Nanobody edits against a Eubacteriales phosphotransferase system protein

A methionine near the start of a short helix marks this site, with two more methionines further along and a strand alongside. The target is a phosphotransferase system protein from Eubacteriales, possibly a single domain, and the binder is a nanobody. All structures and outcomes here are computed predictions, and none is measured.

Target sequence: MKKEIIKVELKNGLEATPAAMLVQVASTYDSKIYLQSEDGTVKVNAKSIMGMMSMGLLAGENVVVTAEGNDENAAVEGIAQYLSGKDPVK

Starting nanobody: QVQLVESGGGLVQAGGSLRLACIASGRTFGIAAGAWFRQAPGKEREFVAAIIVSNGRIYYGESVKGRFTISRDNAKNTVYLQMNRLKPEDTAVYFCAALVLIPDSSGGYEAEEFWGQGTQVTVSS

Predicted structure:
Amino acid sequence: MKKEIIKVELKNGLEATPAAMLVQVASTYDSKIYLQSEDGTVKVNAKSIMGMMSMGLLAGENVVVTAEGNDENAAVEGIAQYLSGKDPVK
Amino acid sequence: QVQLVESGGGLVQAGGSLRLACIASGRTFGIAAGAWFRQAPGKEREFVAAIIVSNGRIYYGESVKGRFTISRDNAKNTVYLQMNRLKPEDTAVYFCAALVLIPDSSGGYEAEEFWGQGTQVTVSS
């Protein structure tokens, strides 16, 4: 299991379009991927568009990303790159 | 356990209005998010609208923006979709979905997705 705390640097946070793109990025990996509020109270599947939109993450907020699977390190890195405002892999 | 029940679907003439309701019942601590999706025959399921409880944010699909309004009633665990100026292309089965907070063994919550069975909306020209 790979776990990282990632700061959301997307200009407008995780609104509908960025959330859909994050789900697309997460779905390229085989690992089980969850995002969790920093206070640890709510855990959400990163491959769920409704889940990602419900997180309500704003620019500057932290999120805990966990991945478990054969590609768990790559999965966390890919999610982290997207949340940092970098272009996702095609 | 958790049950979503849709109501308000039916047949309506183009230009008309319908109001869909989705009521969550069962063992819940509340809805974290409510959403509506739709699926027309031979097409993929399309996002229609969502409302996020924690921050009040509302999202719409591009094809319905300005015509549909999502809202909720906190006291009733109910999510509504007001559909105005309906067009024949709005014809579809409309599904409500909810993220429901379920207590976990660690004292926190896991957000689980639940879906209703769908309600038919038919817009005649």
């Amino acid at each position: 299991m790979k776990k990282e705390i990632i700061k959301v640097e997307l200009k407008n946070g995780l609104e509908a379009t960025p959330a859909a793109m994050l789900v697309q990025v997460a779905s390229t990996y085989d690992s089980k991927i969850y995002l969790q509020s920093e206070d640890g109270t709510v855990k959400v599947n990163a491959k769920s568009i409704m889940g990602m939109m419900s997180m309500g993450l704003l620019a500057g907020e932290n999120v805990v990303v966990t991945a478990e699977g054969n590609d768990e390190n790559a999965a966390v890195e890919g999610i982290a790159q997207y949340l940092s405002g970098k272009d996702p892999v095609k | 356990q958790v049950q979503l029940v849709e109501s308000g679907g039916g047949l309506v003439q183009a230009g008309g209005s319908l109001r869909l309701a989705c009521i969550a019942s069962g063992r819940t601590f509340g809805i974290a998010a409510g959403a509506w999706f739709r699926q027309a025959p031979g097409k993929e399921r399309e996002f229609v609208a969502a409302i996020i409880v924690s921050n009040g944010r509302i999202y719409y699909g591009e094809s319905v923006k300005g015509r549909f309004t999502i809202s909720r009633d906190n006291a009733k665990n109910t999510v509504y979709l007001q559909m105005n100026r309906l067009k024949p292309e709005d014809t579809a089965v409309y599904f409500c979905a909810a993220l429901v907070l379920i207590p976990d063994s660690s004292g926190g919550y896991e957000a689980e997705e639940f879906w209703g069975q769908g309600t038919q909306v038919t817009v005649s020209s």

Numbering runs sequentially along each chain, without an antibody scheme. Edits are always in the binder, and each mutant is built on and compared with the current lead, initially the starting nanobody.

Mutant 1 changes serine 54 to arginine in CDR2 and alanine 111 to glycine in CDR3. The starting design cannot be placed reliably, so neither old residue has known contacts. The result is a large predicted gain, and this becomes the current lead. Arg54 forms a salt bridge with target Glu61 and hydrogen bonds to the backbone of Met55 and Gly56, while Gly111 pairs backbone to backbone with target Lys43. Either new anchor could be responsible.

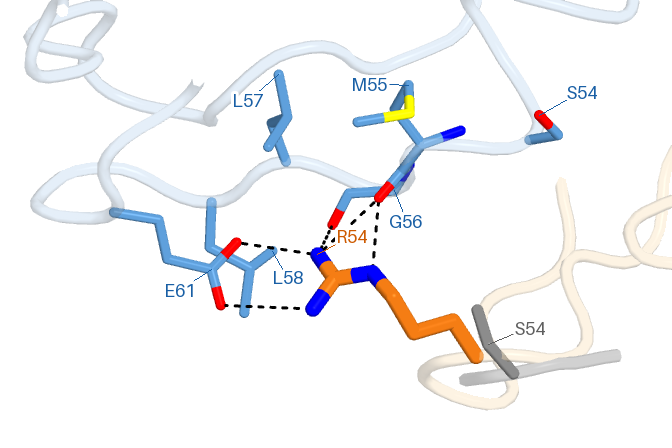
Serine 54 to arginine near target Met55, Gly56 and Glu61, with the old side chain gray, the new one orange and the target blue. The close-ups each come from a single predicted structure, whose polar contacts are dashed; the text counts only contacts that most of the models share.

Mutant 2 changes alanine 33 to glycine and glycine 34 to methionine in CDR1, where Ala33 rests on target Ser54 and Gly34 grazes Met50. A clear predicted gain follows, and both edits are kept. The new residues hardly reach the target, and binder Ala50 loses target Met53, so the contacts do not explain the gain.

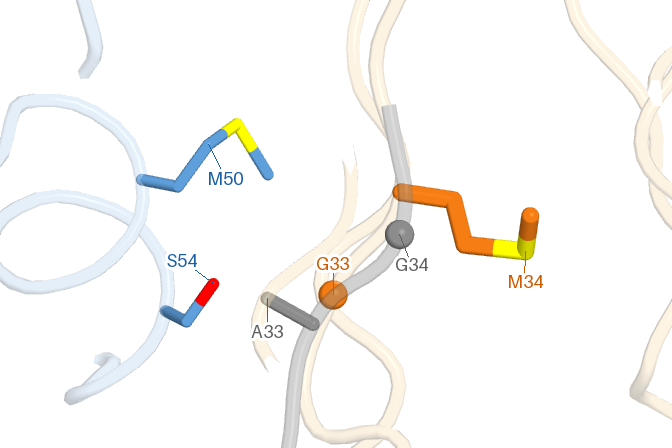
Alanine 33 to glycine and glycine 34 to methionine, with target Met50 and Ser54.

Mutant 3 changes isoleucine 52 to valine, arginine 54 to tryptophan, asparagine 55 to glutamine and leucine 99 to arginine. Ile52 packs against target Met53 and Ser54, and Leu99 against Met50, Gly51 and Ser54. Arg54 now only brushes target Ser54 and Met55, and Asn55 brushes Gly56. The predicted loss is large, with no reliable pose. Putting a charge on the largely nonpolar helix face is one plausible cause.

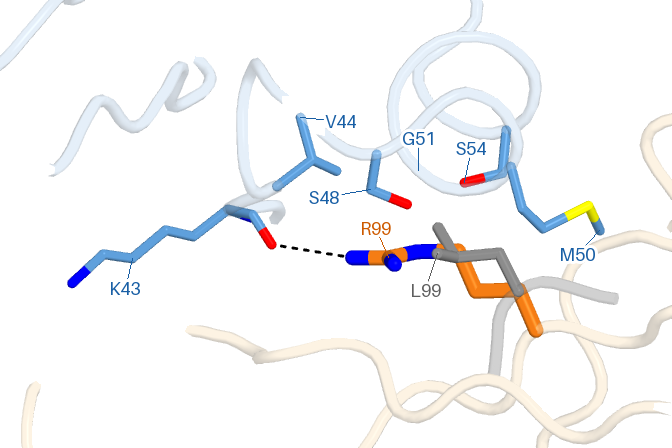
Leucine 99 to arginine, with target Met50, Gly51 and Ser54.

Mutant 4 changes glycine 111 to alanine and glutamate 113 to aspartate. Gly111 pairs with target Lys43, while Glu113 hydrogen bonds to target Ser48 and the backbone of Ile49 and Met50, also packing on Met50. These small changes bring a large predicted loss and an uncertain placement. Glutamate probably caps the exposed amides at the helix start, which aspartate may be too short to do, and alanine may crowd the strand.

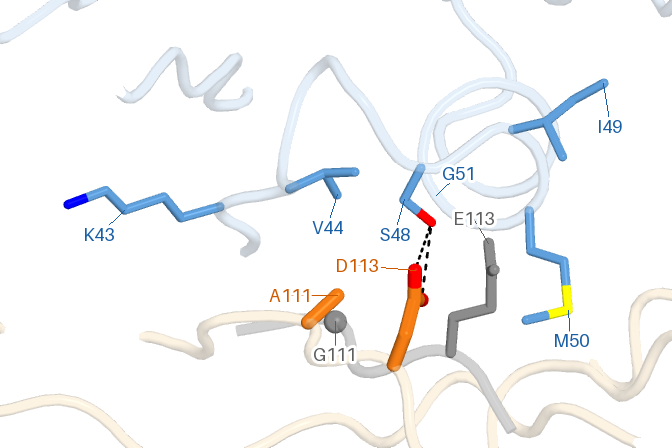
Glutamate 113 to aspartate and glycine 111 to alanine, with target Lys43, Ser48, Ile49 and Met50.

Mutant 5 changes glycine 33 to tyrosine, tyrosine 59 to glycine, leucine 101 to serine and tyrosine 109 to phenylalanine. On the target, Gly33 skims Met50 and Ser54, Tyr59 covers Glu15 and Ala16, Leu101 skims Val42, and Tyr109 makes backbone bonds with Thr41 and Lys43. The pose dissolves in a large predicted loss. Removing the ring at 59 or adding one at 33 could each contribute.

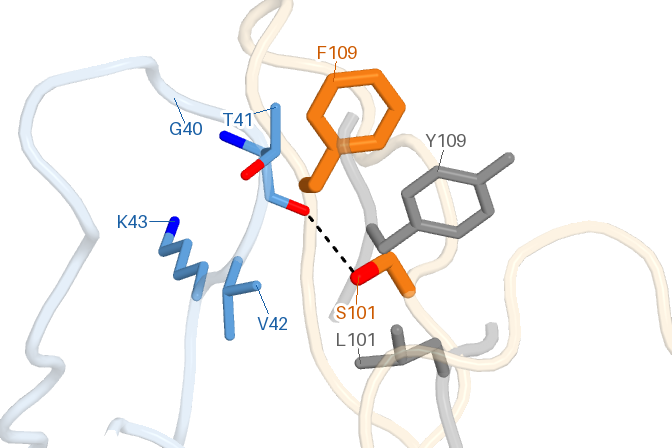
Tyrosine 109 to phenylalanine and leucine 101 to serine, with target Thr41, Val42 and Lys43.

Mutant 6 changes arginine 57 to isoleucine and glycine 108 to glutamate. Arg57 leans on target Leu58, and Gly108 just reaches Thr41. This gives a predicted loss. Ile57 keeps the packing and Glu108 adds a salt bridge to target Lys43, but binder Glu113 loses its bond to target Ile49. An exposed ion pair may not repay that.

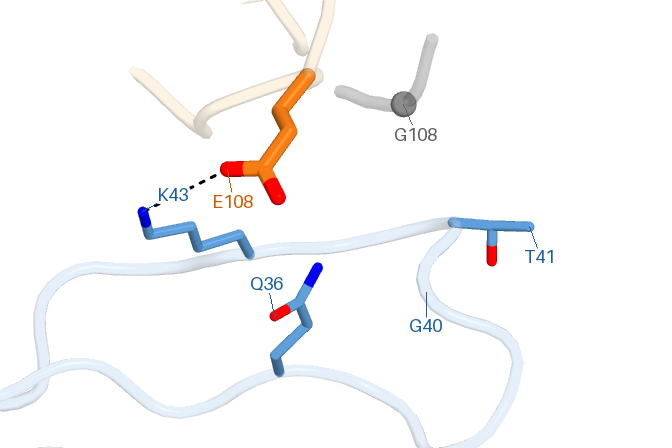
Glycine 108 to glutamate, with target Thr41 and Lys43.

Mutant 7 changes glycine 33 to serine, arginine 54 to glutamate, glutamate 110 to aspartate and glutamate 113 to arginine. Gly33 and Arg54 touch the helix lightly, Glu110 lies against target Lys43, and Glu113 holds the helix start. A large predicted loss leaves no trustworthy pose. Both charge reversals are suspect, since arginine cannot accept the helix's hydrogen bonds and Glu54 could repel target Glu61.

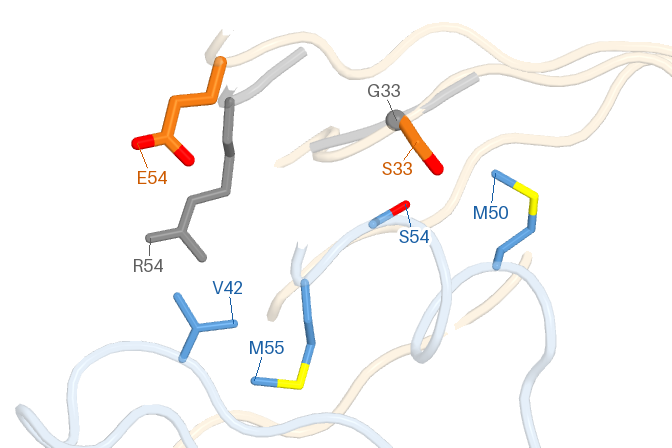
Arginine 54 to glutamate and glycine 33 to serine, laid onto the earlier pose with target Met50, Ser54 and Met55.

Mutant 8 changes tyrosine 59, which covers target Glu15 and Ala16, to aspartate, and leucine 99, on the helix face, to isoleucine. The outcome is a large predicted loss. Ile99 keeps the same partners, but Asp59 sits near the like charge of target Glu15, making repulsion a likely factor. Binder Arg57 shifts from target Leu58 to Glu15, and Glu113 lets go of target Ile49.

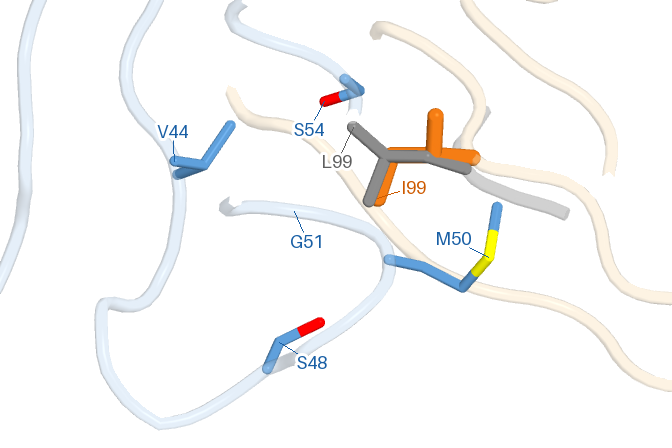
Leucine 99 to isoleucine, with target Met50, Gly51 and Ser54.

Mutant 9 starts from the same two residues and contacts, changing tyrosine 59 to leucine and leucine 99 to tyrosine. It suffers a large predicted loss. Leu59 moves to target Met53, Tyr99 adds Val44 and a backbone bond to Asn45, and binder Arg57 engages target Asn12 and Glu15. However, Glu113 loses both bonds to the helix backbone, suggesting that the new contacts come with a shifted fit.

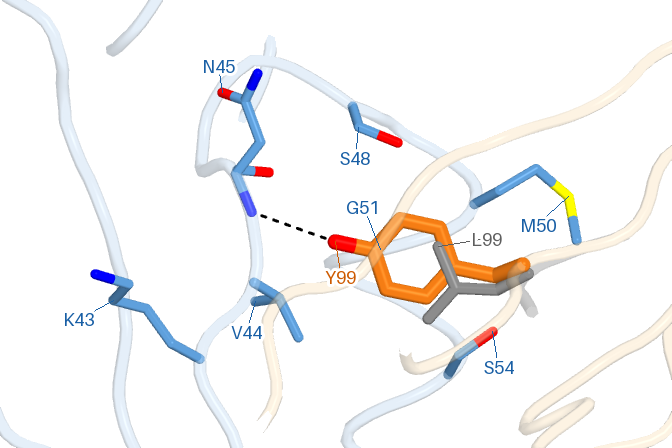
Leucine 99 to tyrosine, with target Val44, Asn45 and Met50.

Mutant 10 changes alanine 97 to tyrosine, alanine 98 to tyrosine, leucine 101 to isoleucine and glutamate 110 to aspartate. Ala97 packs on target Met50 and Ala98 grazes it, while Leu101 skims Val42 and Glu110 rests on Lys43. No dependable pose survives, and the predicted loss is large. Two rings probably leave the methionine too little room.

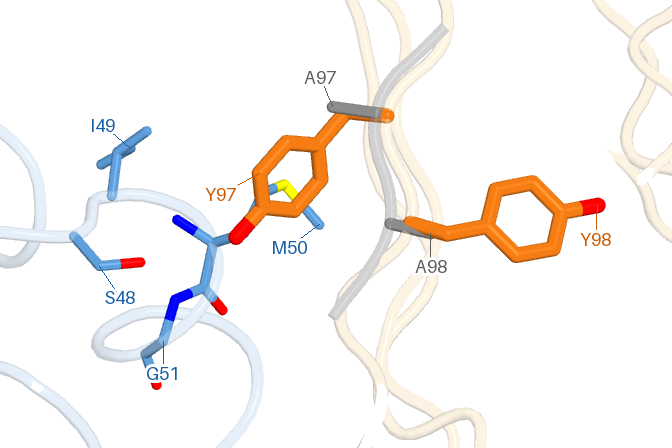
Alanines 97 and 98 to tyrosine, laid onto the earlier pose with target Ile49 and Met50.

Mutant 11 changes glycine 33, near target Met50 and Ser54, to glutamate, and asparagine 55, near Gly56, to serine. It comes out as a predicted loss. Glu33 presses on target Met50 and Ser55 has no lasting contact. Binder Phe47 and Tyr59 gain packing, but Arg57, Leu99 and Glu113 each lose a contact, perhaps because the larger side chain displaces the helix.

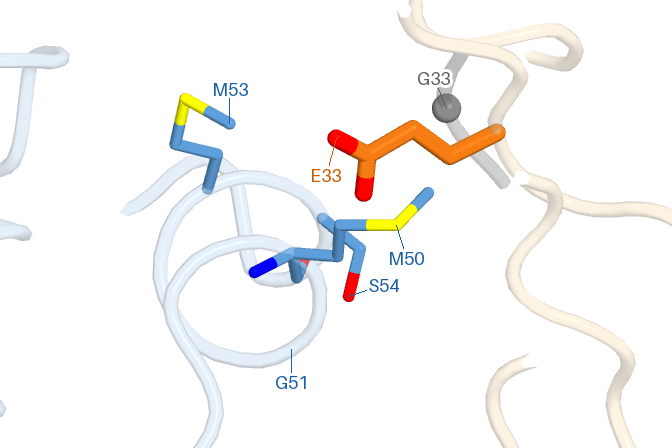
Glycine 33 to glutamate, with target Met50, Met53 and Ser54.

Mutant 12 changes alanine 32 to arginine and glycine 33 to alanine, both lightly touching target Ser54. A predicted loss results. Both new residues pack on that serine and Arg32 bonds to its backbone, yet Glu113 loses both helix backbone bonds. Closer contact here may tilt the binder.

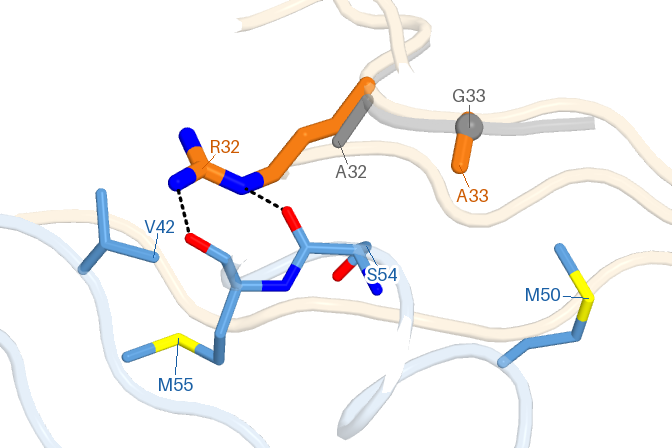
Alanine 32 to arginine and glycine 33 to alanine, with target Met50 and Ser54.

Mutant 13 changes alanine 97, against target Met50, to serine, and glycine 111, paired with Lys43, to tyrosine. The predicted loss is large, and the binder has no settled position. A ring may block the strand pairing, and a hydroxyl is a poorer neighbor for methionine.

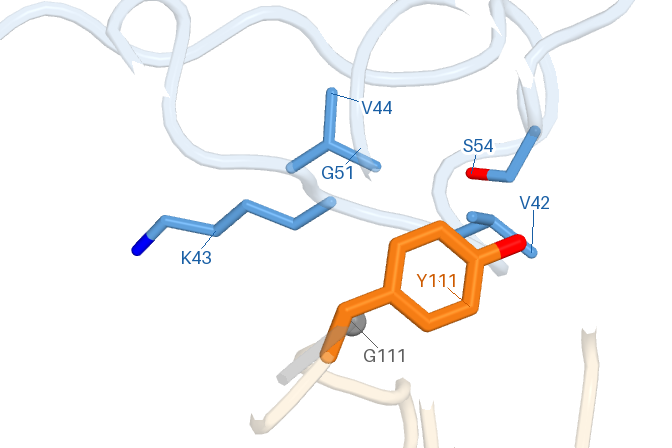
Glycine 111 to tyrosine, with target Val42, Lys43 and Val44.

Mutant 14 changes leucine 99, on the helix face, to glycine, and tyrosine 109, paired with target Thr41 and Lys43, to arginine. This produces a large predicted loss. Arg109 keeps the backbone bonds, whereas Gly99 scarcely reaches the helix and binder Arg57 leaves target Leu58. Lost nonpolar packing is the likeliest explanation.

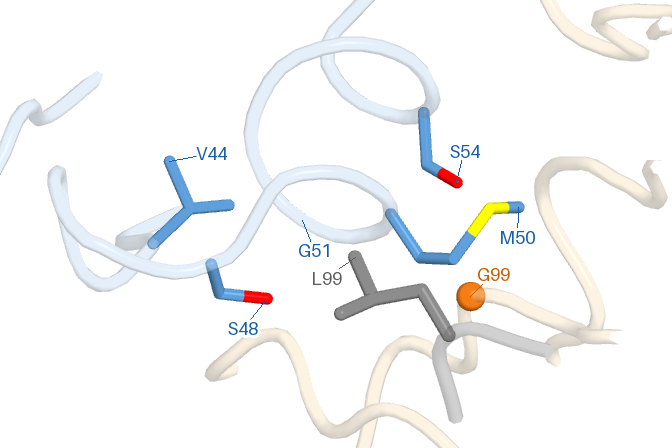
Leucine 99 to glycine, with target Met50, Gly51 and Ser54.

Mutant 15 changes asparagine 55 to arginine, tyrosine 59 to leucine, leucine 99 to tyrosine and tyrosine 109 to serine. The old residues touch, respectively, target Gly56, Glu15 and Ala16, the helix face, and the Thr41 and Lys43 backbone. The net effect is a predicted loss. Arg55 engages target Gly56, Leu58 and Glu61, and Tyr99 reaches Val44. Against that, Ser109 gives up the strand pairing and Glu113 its helix backbone bonds, which probably matter more.

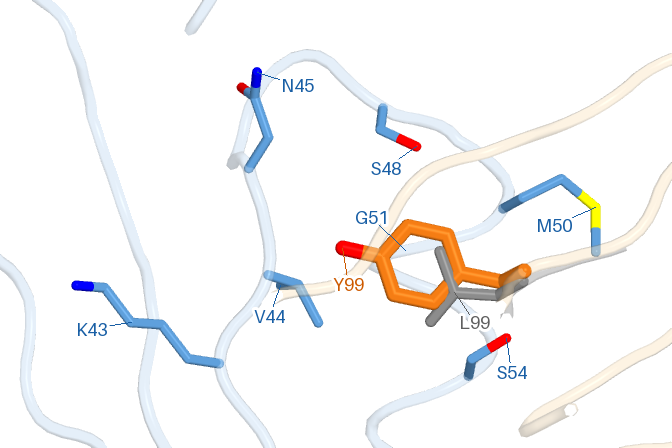
Leucine 99 to tyrosine, with target Val44, Met50 and Gly51.

Mutant 16 changes tyrosine 59, over target Glu15 and Ala16, to asparagine, and glutamate 113, at the helix start, to asparagine. Placement becomes unreliable, with a large predicted loss. Asparagine presumably offers neither the ring's surface nor the glutamate's reach and charge.

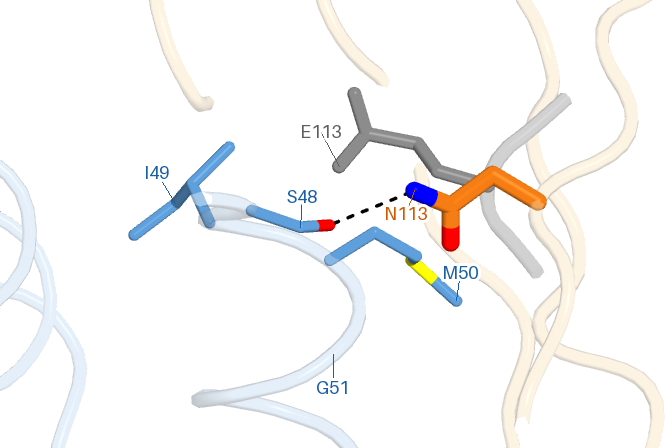
Glutamate 113 to asparagine, with target Ser48, Ile49 and Met50.

Mutant 17 changes alanine 32 to leucine, valine 53 to alanine, asparagine 55 to lysine and aspartate 104 to leucine. Ala32 grazes target Ser54, Asn55 grazes Gly56, and the other two have no stable contact. It earns a clear predicted gain and becomes the current lead. Leu32 brushes target Val42 and Ser54, Lys55 brushes Leu58, and Ala53 and Leu104 stay clear. Binder Phe37 and Ala50 now pack on target Met53, and Arg54 on Gly56. The benefit may be indirect, and no single edit can be credited.

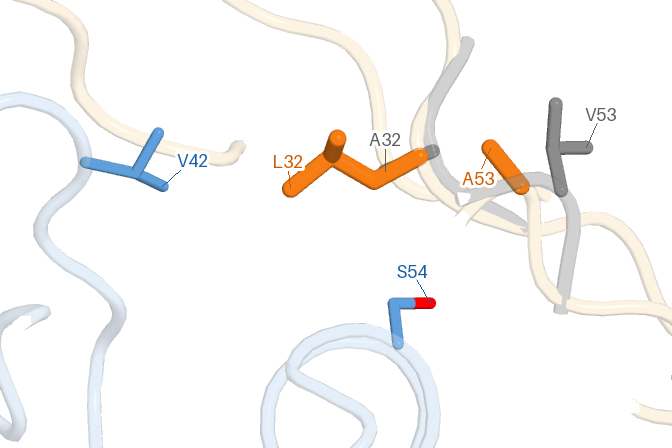
Alanine 32 to leucine and valine 53 to alanine, with target Val42 and Ser54.

Mutant 18 changes glycine 108, near target Thr41, to tyrosine, and glutamate 113, at the helix start, to leucine. A large predicted loss follows, without a credible pose. Leucine's side chain cannot accept hydrogen bonds, though the added ring may also interfere.

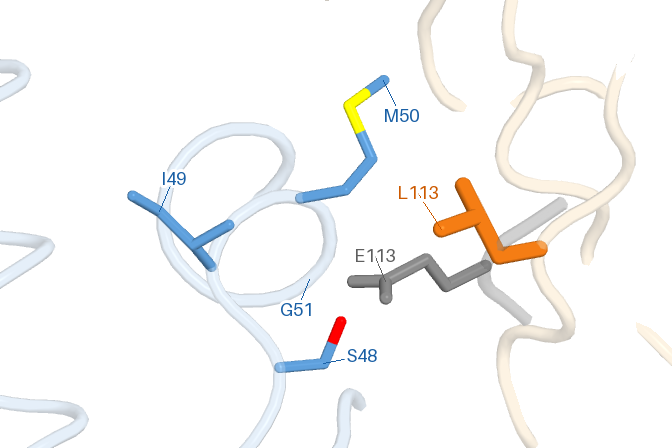
Glutamate 113 to leucine, with target Ser48, Ile49 and Met50.

The best design is mutant 17, which carries the edits of mutants 1 and 2 as well as its own. It is a large predicted gain over the start, with a confidently modelled interface.

Final nanobody: QVQLVESGGGLVQAGGSLRLACIASGRTFGILGMAWFRQAPGKEREFVAAIIARKGRIYYGESVKGRFTISRDNAKNTVYLQMNRLKPEDTAVYFCAALVLIPLSSGGYEGEEFWGQGTQVTVSS

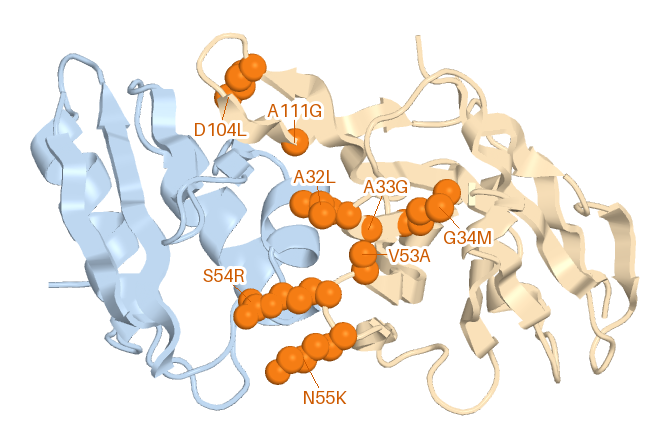
The final complex, with the target pale blue, the binder pale orange and side chains that differ from the start as orange spheres.

The predictions favor a nonpolar cradle for target Met50 and Met53: small alanines at binder positions 35, 50 and 97, framework Phe37 and Phe47, and the medium-sized Ile52 and Leu99. They also favor glutamate at 113, bonded to target Ser48 and the helix start. Every mutant replacing it loses its pose, although each carries other edits too.

Along the target strand, the favored arrangement is backbone pairing through binder Tyr109 and Gly111, with Glu110 on target Lys43 and Leu101 on Val42. At the edges, binder Arg54 meets target Glu61, and Tyr59 covers target Glu15 and Ala16. The predictions argue against side chains at 33 or 111, bulk at 97 and 98, acids at 54 or 59, and extra contacts that come at the expense of Glu113's hydrogen bonds.